The target is a BFN domain-containing protein from Bacillota.

Target sequence: MIPVKVKEIAFDIAMNPVLLLTDEAGKRLLPIWIGPFEAHSIALALEGVSIGRPLTHDLLKSVCEQLGAEVKSVVITDVRDGTYYAELHLKINDREAIIDARPSDAVALALRTVSPIYITEKVADYALTPEELYSPETEEARILRLPEEKKLH

Starting minibinder: NDLEEFFKAAEKGARFIKENFGDTYKEVKDPKQKKKYLKLAFKIAKIILETLIKKLKLIIKKEEEKKKQ

Backbone model:
Amino acid sequence: MIPVKVKEIAFDIAMNPVLLLTDEAGKRLLPIWIGPFEAHSIALALEGVSIGRPLTHDLLKSVCEQLGAEVKSVVITDVRDGTYYAELHLKINDREAIIDARPSDAVALALRTVSPIYITEKVADYALTPEELYSPETEEARILRLPEEKKLH
Amino acid sequence: NDLEEFFKAAEKGARFIKENFGDTYKEVKDPKQKKKYLKLAFKIAKIILETLIKKLKLIIKKEEEKKKQ
């Protein structure tokens, strides 16, 4: 399993939100198309912004805490027909539990619990260099070209 | 139609900011958090605007190439 971190929330040319995951060296990027509410939630966690009221992923964290479930890690495990799959790896007392989750929800939770994020080698094969993903910084910038048909994760 | 697609993208970007940042902004009570929230909203809006500008530049270049042919 390969450790990754959230680089940022980006947008494709059709304005669909994209979660960018990066390796620790910053040399490869994994783009995952996500929904707008989940993008907002991840952006809040990245910047450490508190609304003062729990949003959905804040509530999810609180439920885990109240039930004594520790988020040990999240793993983006598989990609099938353009759909990414993730797992929450929980520790409850001396027992482990694995819960299927959308990558967006798993990452949103991991950022709040400060838990490591991993991807499998199969998923890592879909990672791109920055040059492959978007244009260099010049006066004549290349446009990031993404497929119009996207599956939300 | 390239221009229609541009307006659809611009509308979608504006809706993202309004629905996720604009509506929630009023719920943030703490002044320090409100300032951080505005900075985040500005950062996201900047990303969206930069992407829309790139899209528009592509449309303009495509039209200029058509005129040369």

Every structure and binding outcome here comes from computation rather than experiment.

What happens with L to T at position 52 and L to D at position 58 of the binder's second helix? These leucines rest against target M15 and graze target I143, respectively. The pair is predicted to be deleterious. Threonine hardly reaches M15 and aspartate makes no lasting contact, so lost hydrophobic cover is a likely cause.

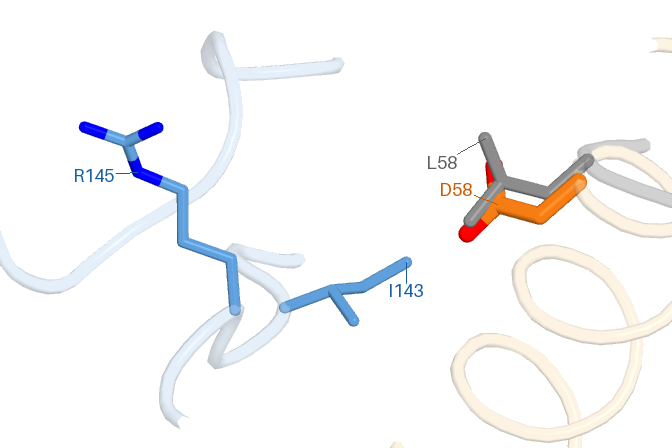
L to D at position 58 near target I143 and R145, with old side chains gray, new ones orange and target residues blue. Only one of the repeated predictions is pictured each time, with dashes for its possible hydrogen bonds; some don't hold up in repeat predictions, and the text doesn't count them.

How about F to M at position 21, in the first helix, and L to Y at position 40, in the second? The phenylalanine meets target H40, the leucine target A43, L44 and E47. The modelled interaction gets weaker. Tyrosine keeps those partners and hydrogen-bonds to H40, but binder Y37 loses its own bond there and methionine only brushes the histidine, perhaps a poor trade.

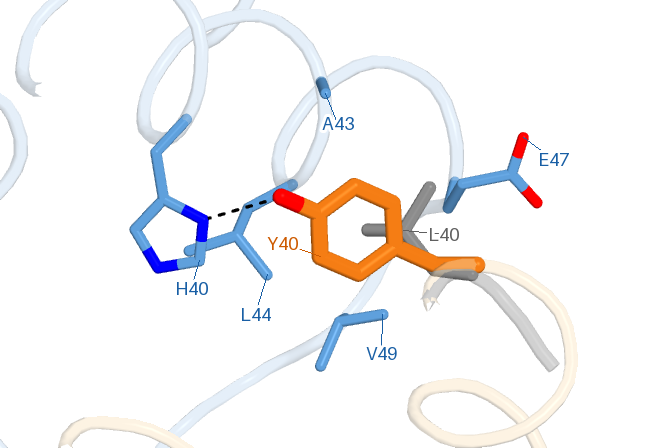
L to Y at position 40, beside target H40, A43, L44 and E47.

Next, what of V to R at position 28, in the loop, and T to L at position 51? The valine touches target I51, the threonine target M15. This design comes out far behind in the prediction. Leucine adds target F11, but arginine finds no steady partner, possibly leaving I51 short of nonpolar cover.

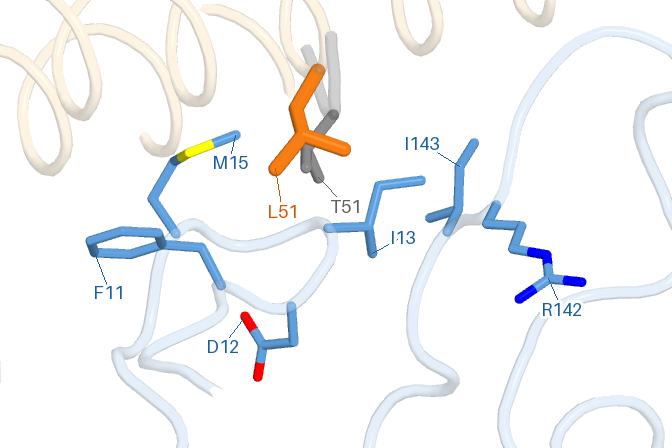
T to L at position 51, near target F11 and M15.

What follows from K to R at position 29 and I to N at position 48? The loop lysine skims target I51, while the isoleucine sits against target F11 and M15. The modelled interaction gets much weaker. Arginine remains marginal and asparagine loses F11. A polar amide probably suits this greasy patch poorly.

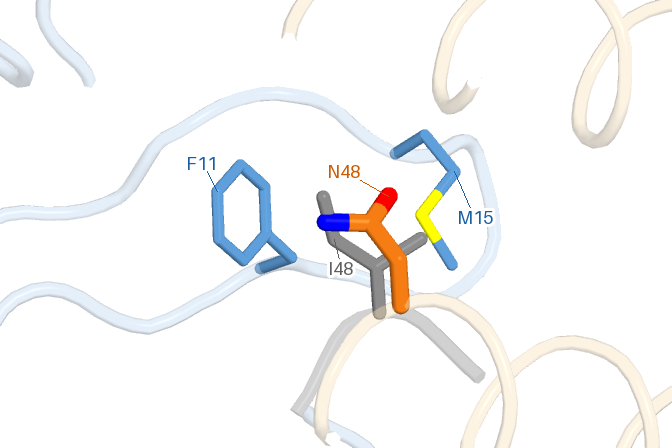
I to N at position 48, with target F11 and M15.

Is there room for A to W at position 9 and N to R at position 20? The alanine touches target A14, and the asparagine has a backbone hydrogen bond with target H40. The swaps are predicted to be neutral. Both contacts survive and arginine also reaches target P36 and F37, so bulk seems tolerated here without reward.

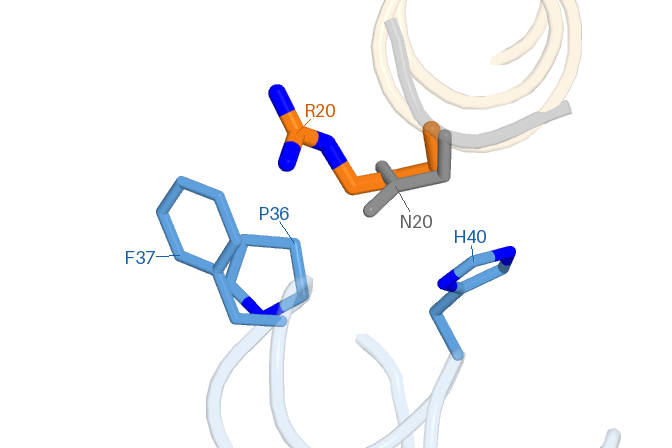
N to R at position 20, alongside target P36, F37 and H40.

What do F to I at position 16 and K to E at position 54 do? The phenylalanine nestles among target F11, P17, P36 and A39, and the lysine leans on target I143. The design falls behind in the prediction. Isoleucine retains only F11, probably underfilling the site. Glutamate still touches I143 but brings negative charge near target E140.

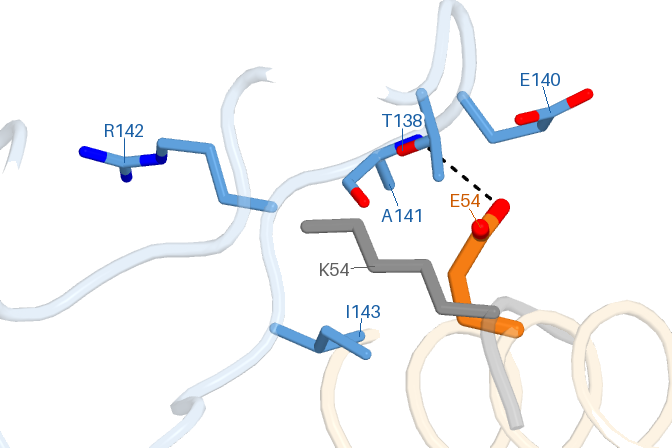
K to E at position 54, near target E140 and I143.

And K to I at position 54 with K to Y at position 55? The first lysine lies on target I143, and the second just grazes target I13 and I143. The pair is predicted to be beneficial, and this design becomes the template, the basis for further swaps. Isoleucine contacts target T138, E140 and I143, while tyrosine settles on I13. Both plausibly cover nonpolar surface better than lysine does.

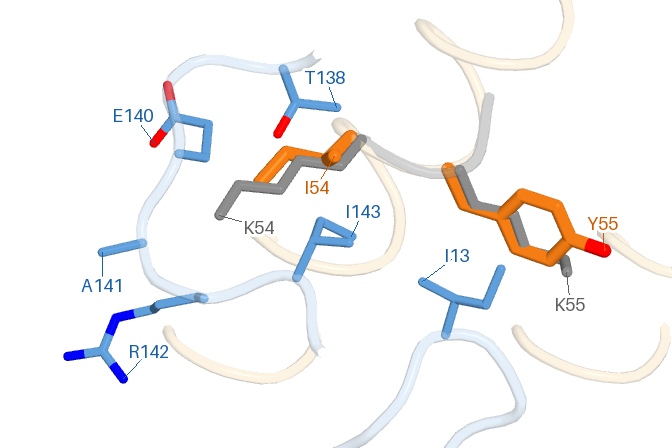
K to I at position 54 and K to Y at position 55, with target I13, T138, E140 and I143.

How does the template respond to F to Y at position 21 and I to E at position 54? The ring meets target H40, the isoleucine target T138, E140 and I143. The modelled interaction weakens sharply. Tyrosine keeps H40, while glutamate touches target A141 and I143 but leaves T138 and E140. Repulsion from E140 would fit both glutamate designs, though neither isolates that swap.

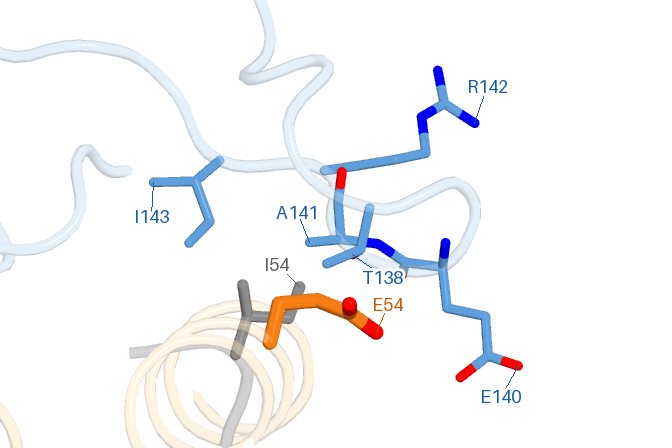
I to E at position 54, among target T138, E140, A141 and I143.

What about F to L at position 21, which contacts target H40, and E to I at position 50, which has no steady partner? The prediction is essentially unchanged, and the template stays. Leucine scarcely meets H40, while isoleucine picks up target L146, so a loss and a gain may cancel.

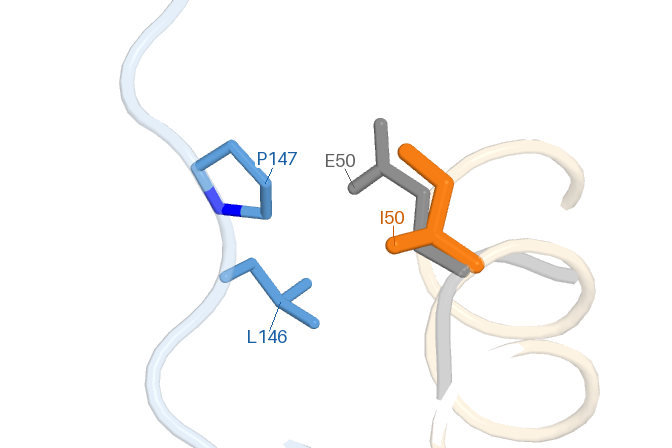
E to I at position 50 near target L146 and P147, with the old binder laid onto the new pose.

Where do N to T at position 20 and I to M at position 44 lead? The asparagine contacts target H40, including through a backbone hydrogen bond, and the isoleucine touches target F11. The modelled interaction gets stronger, making this the new template. Threonine gives up the bond but lies against target P36, F37 and H40. Flexible methionine spans target I9 and F11, and binder K61 now meets target E137. Broader packing may explain the gain, though the credit cannot be divided.

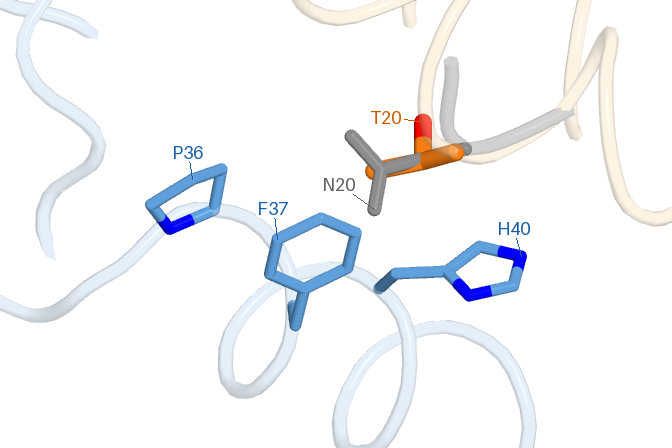
N to T at position 20, against target P36, F37 and H40.

What comes of A to M at position 9, beside target A14, and M to F at position 44, on target I9 and F11? The swaps are predicted to be deleterious. Those contacts persist and phenylalanine adds target A43, but binder F16 loses target P17 and binder K61 loses target E137. The rigid ring may shift the fit.

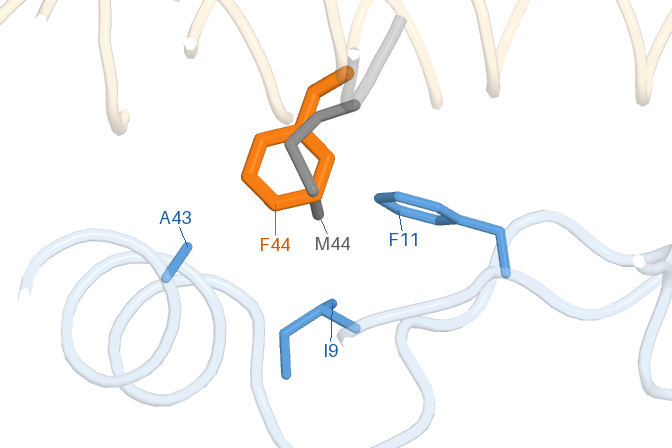
M to F at position 44, with target I9, F11 and A43.

How do L to W at position 52 and Y to I at position 55 fare? The leucine covers target M15, the tyrosine target I13. The design lands far behind in the prediction. Tryptophan makes only glancing contact with M15, and although isoleucine keeps I13, binder T51 loses it. Shape, and not just hydrophobicity, seems to matter here.

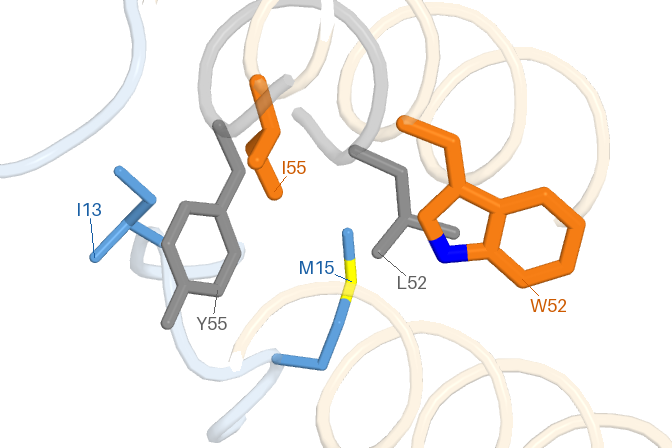
L to W at position 52 and Y to I at position 55, near target I13 and M15.

Do M to I at position 44 and I to L at position 47 matter? Both old residues touch target F11, and the methionine also reaches target I9. The pair is predicted to be neutral, so the template is kept. The I9 contact goes but F11 stays covered, suggesting that methionine's extra reach is dispensable.

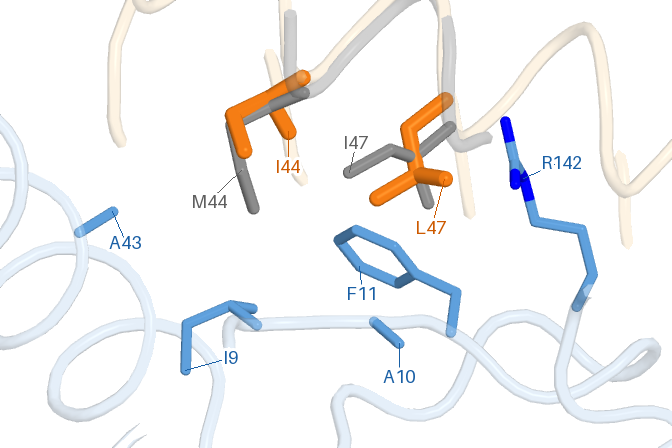
M to I at position 44 and I to L at position 47, near target I9 and F11.

What of L to M at position 40 and I to L at position 48? The leucine rests on target A43, L44 and E47, the isoleucine on target F11 and M15. The modelled interaction gets weaker. Both replacements keep their partners, so direct contacts offer no explanation, though elsewhere the binder slips off target F37, A39 and V49.

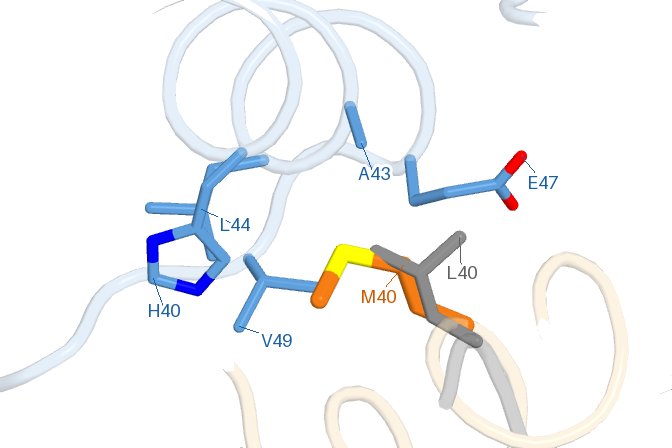
L to M at position 40, beside target A43, L44 and E47.

Can the first helix take K to W at position 12 and G to W at position 13? The lysine touches target M15 and hydrogen-bonds to target N16, while the glycine only skirts M15. The swaps are predicted to be strongly deleterious. Both rings reach target P36, and the one at position 13 also meets target F11, M15 and P17. The N16 bond disappears and binder F16 loses F11 and P17, apparently crowded out.

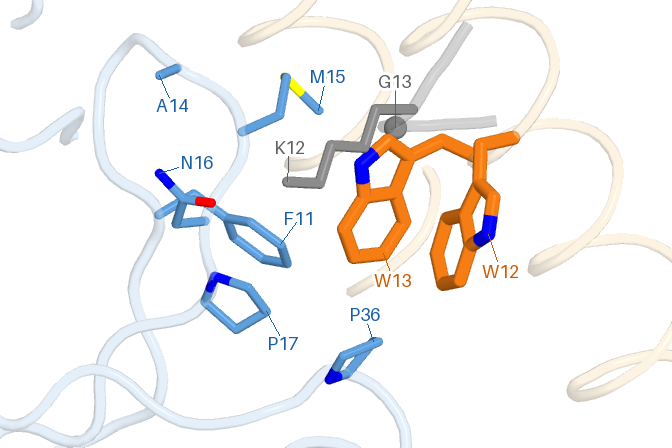
K to W at position 12 and G to W at position 13, near target F11, M15, N16, P17 and P36.

What happens with F to L at position 16 and I to G at position 47? Both old residues contact target F11, and the phenylalanine also meets target P17, P36 and A39. The design trails in the prediction. Leucine keeps only F11 and P36, and glycine has no stable contact. Thinner packing is a likely cause, and glycine may also loosen the helix.

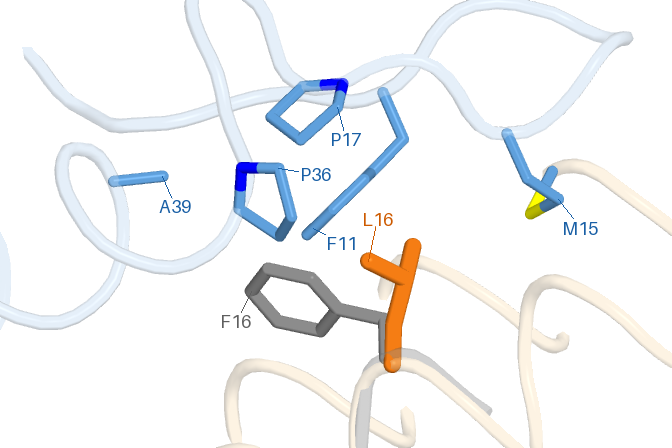
F to L at position 16, among target F11, P17, P36 and A39.

How about F to L at position 21, against target H40, and V to P at position 28, against target I51? The modelled interaction weakens. Leucine again only brushes H40, and proline keeps I51 while binder Y37 loses it. Since this leucine appeared earlier in a neutral design, either proline or the lack of a compensating swap could be responsible.

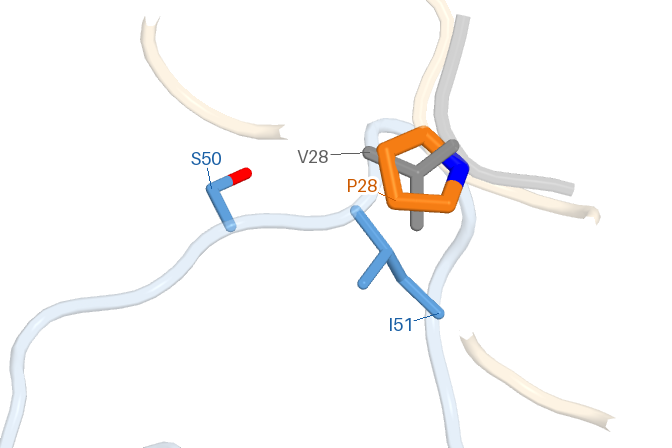
V to P at position 28, by target S50 and I51.

And F to R at position 21 with K to E at position 29? The ring lies on target H40, and the lysine grazes target I51. This design comes out well behind in the prediction. Neither newcomer holds a contact, and binder T20 loses target P36 and F37. Charge is probably a poor substitute for a ring against the histidine.

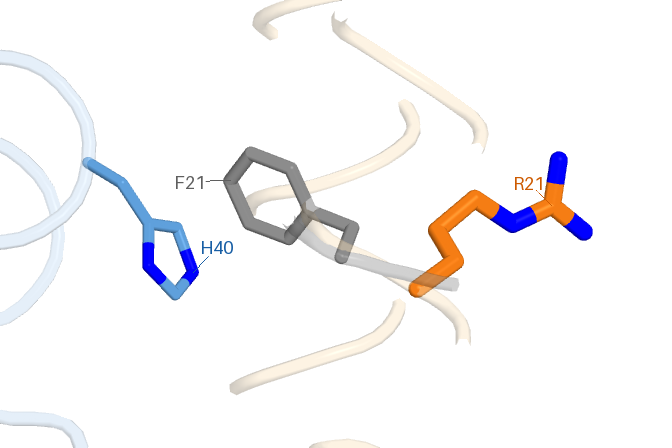
F to R at position 21, near target H40.

The best design overall, ahead of the start and with a confidently predicted interface, carries T20, M44, I54 and Y55: NDLEEFFKAAEKGARFIKETFGDTYKEVKDPKQKKKYLKLAFKMAKIILETLIIYLKLIIKKEEEKKKQ

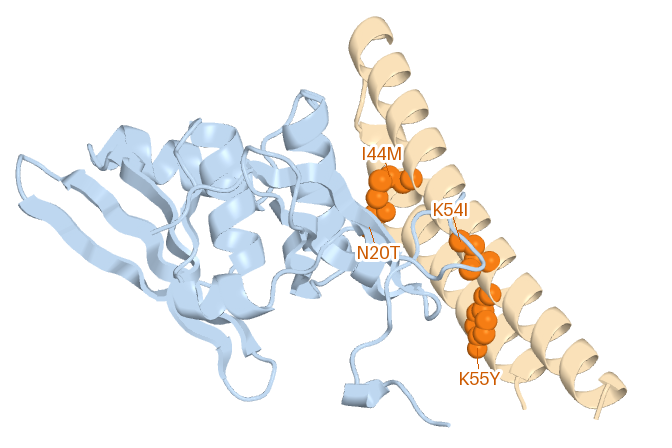
The final complex, with the target pale blue, the binder pale orange and side chains that differ from the start as orange spheres.

The predictions favor well-fitted nonpolar cover of target F11 and M15, supplied by binder F16, methionine or isoleucine at position 44, isoleucine or leucine at 47, I48 and L52. Around target H40 and its helix, they favor binder T20, F21, Y37 and L40, with binder V28 on target I51. Binder I54 and Y55 extend the cover to target I143 and I13. The model also retains a hydrogen bond from binder K12 to target N16, and salt bridges from binder K43 and K61 to target E47 and E137.

Since the swaps came in pairs, individual preferences remain inferences. The predictions argue against glutamate at binder position 54, arginine at 21 or 28, asparagine at 48, smaller side chains at 16, and tryptophan at 12, 13 or 52. Added bulk appears useful only where it leaves the existing fit intact.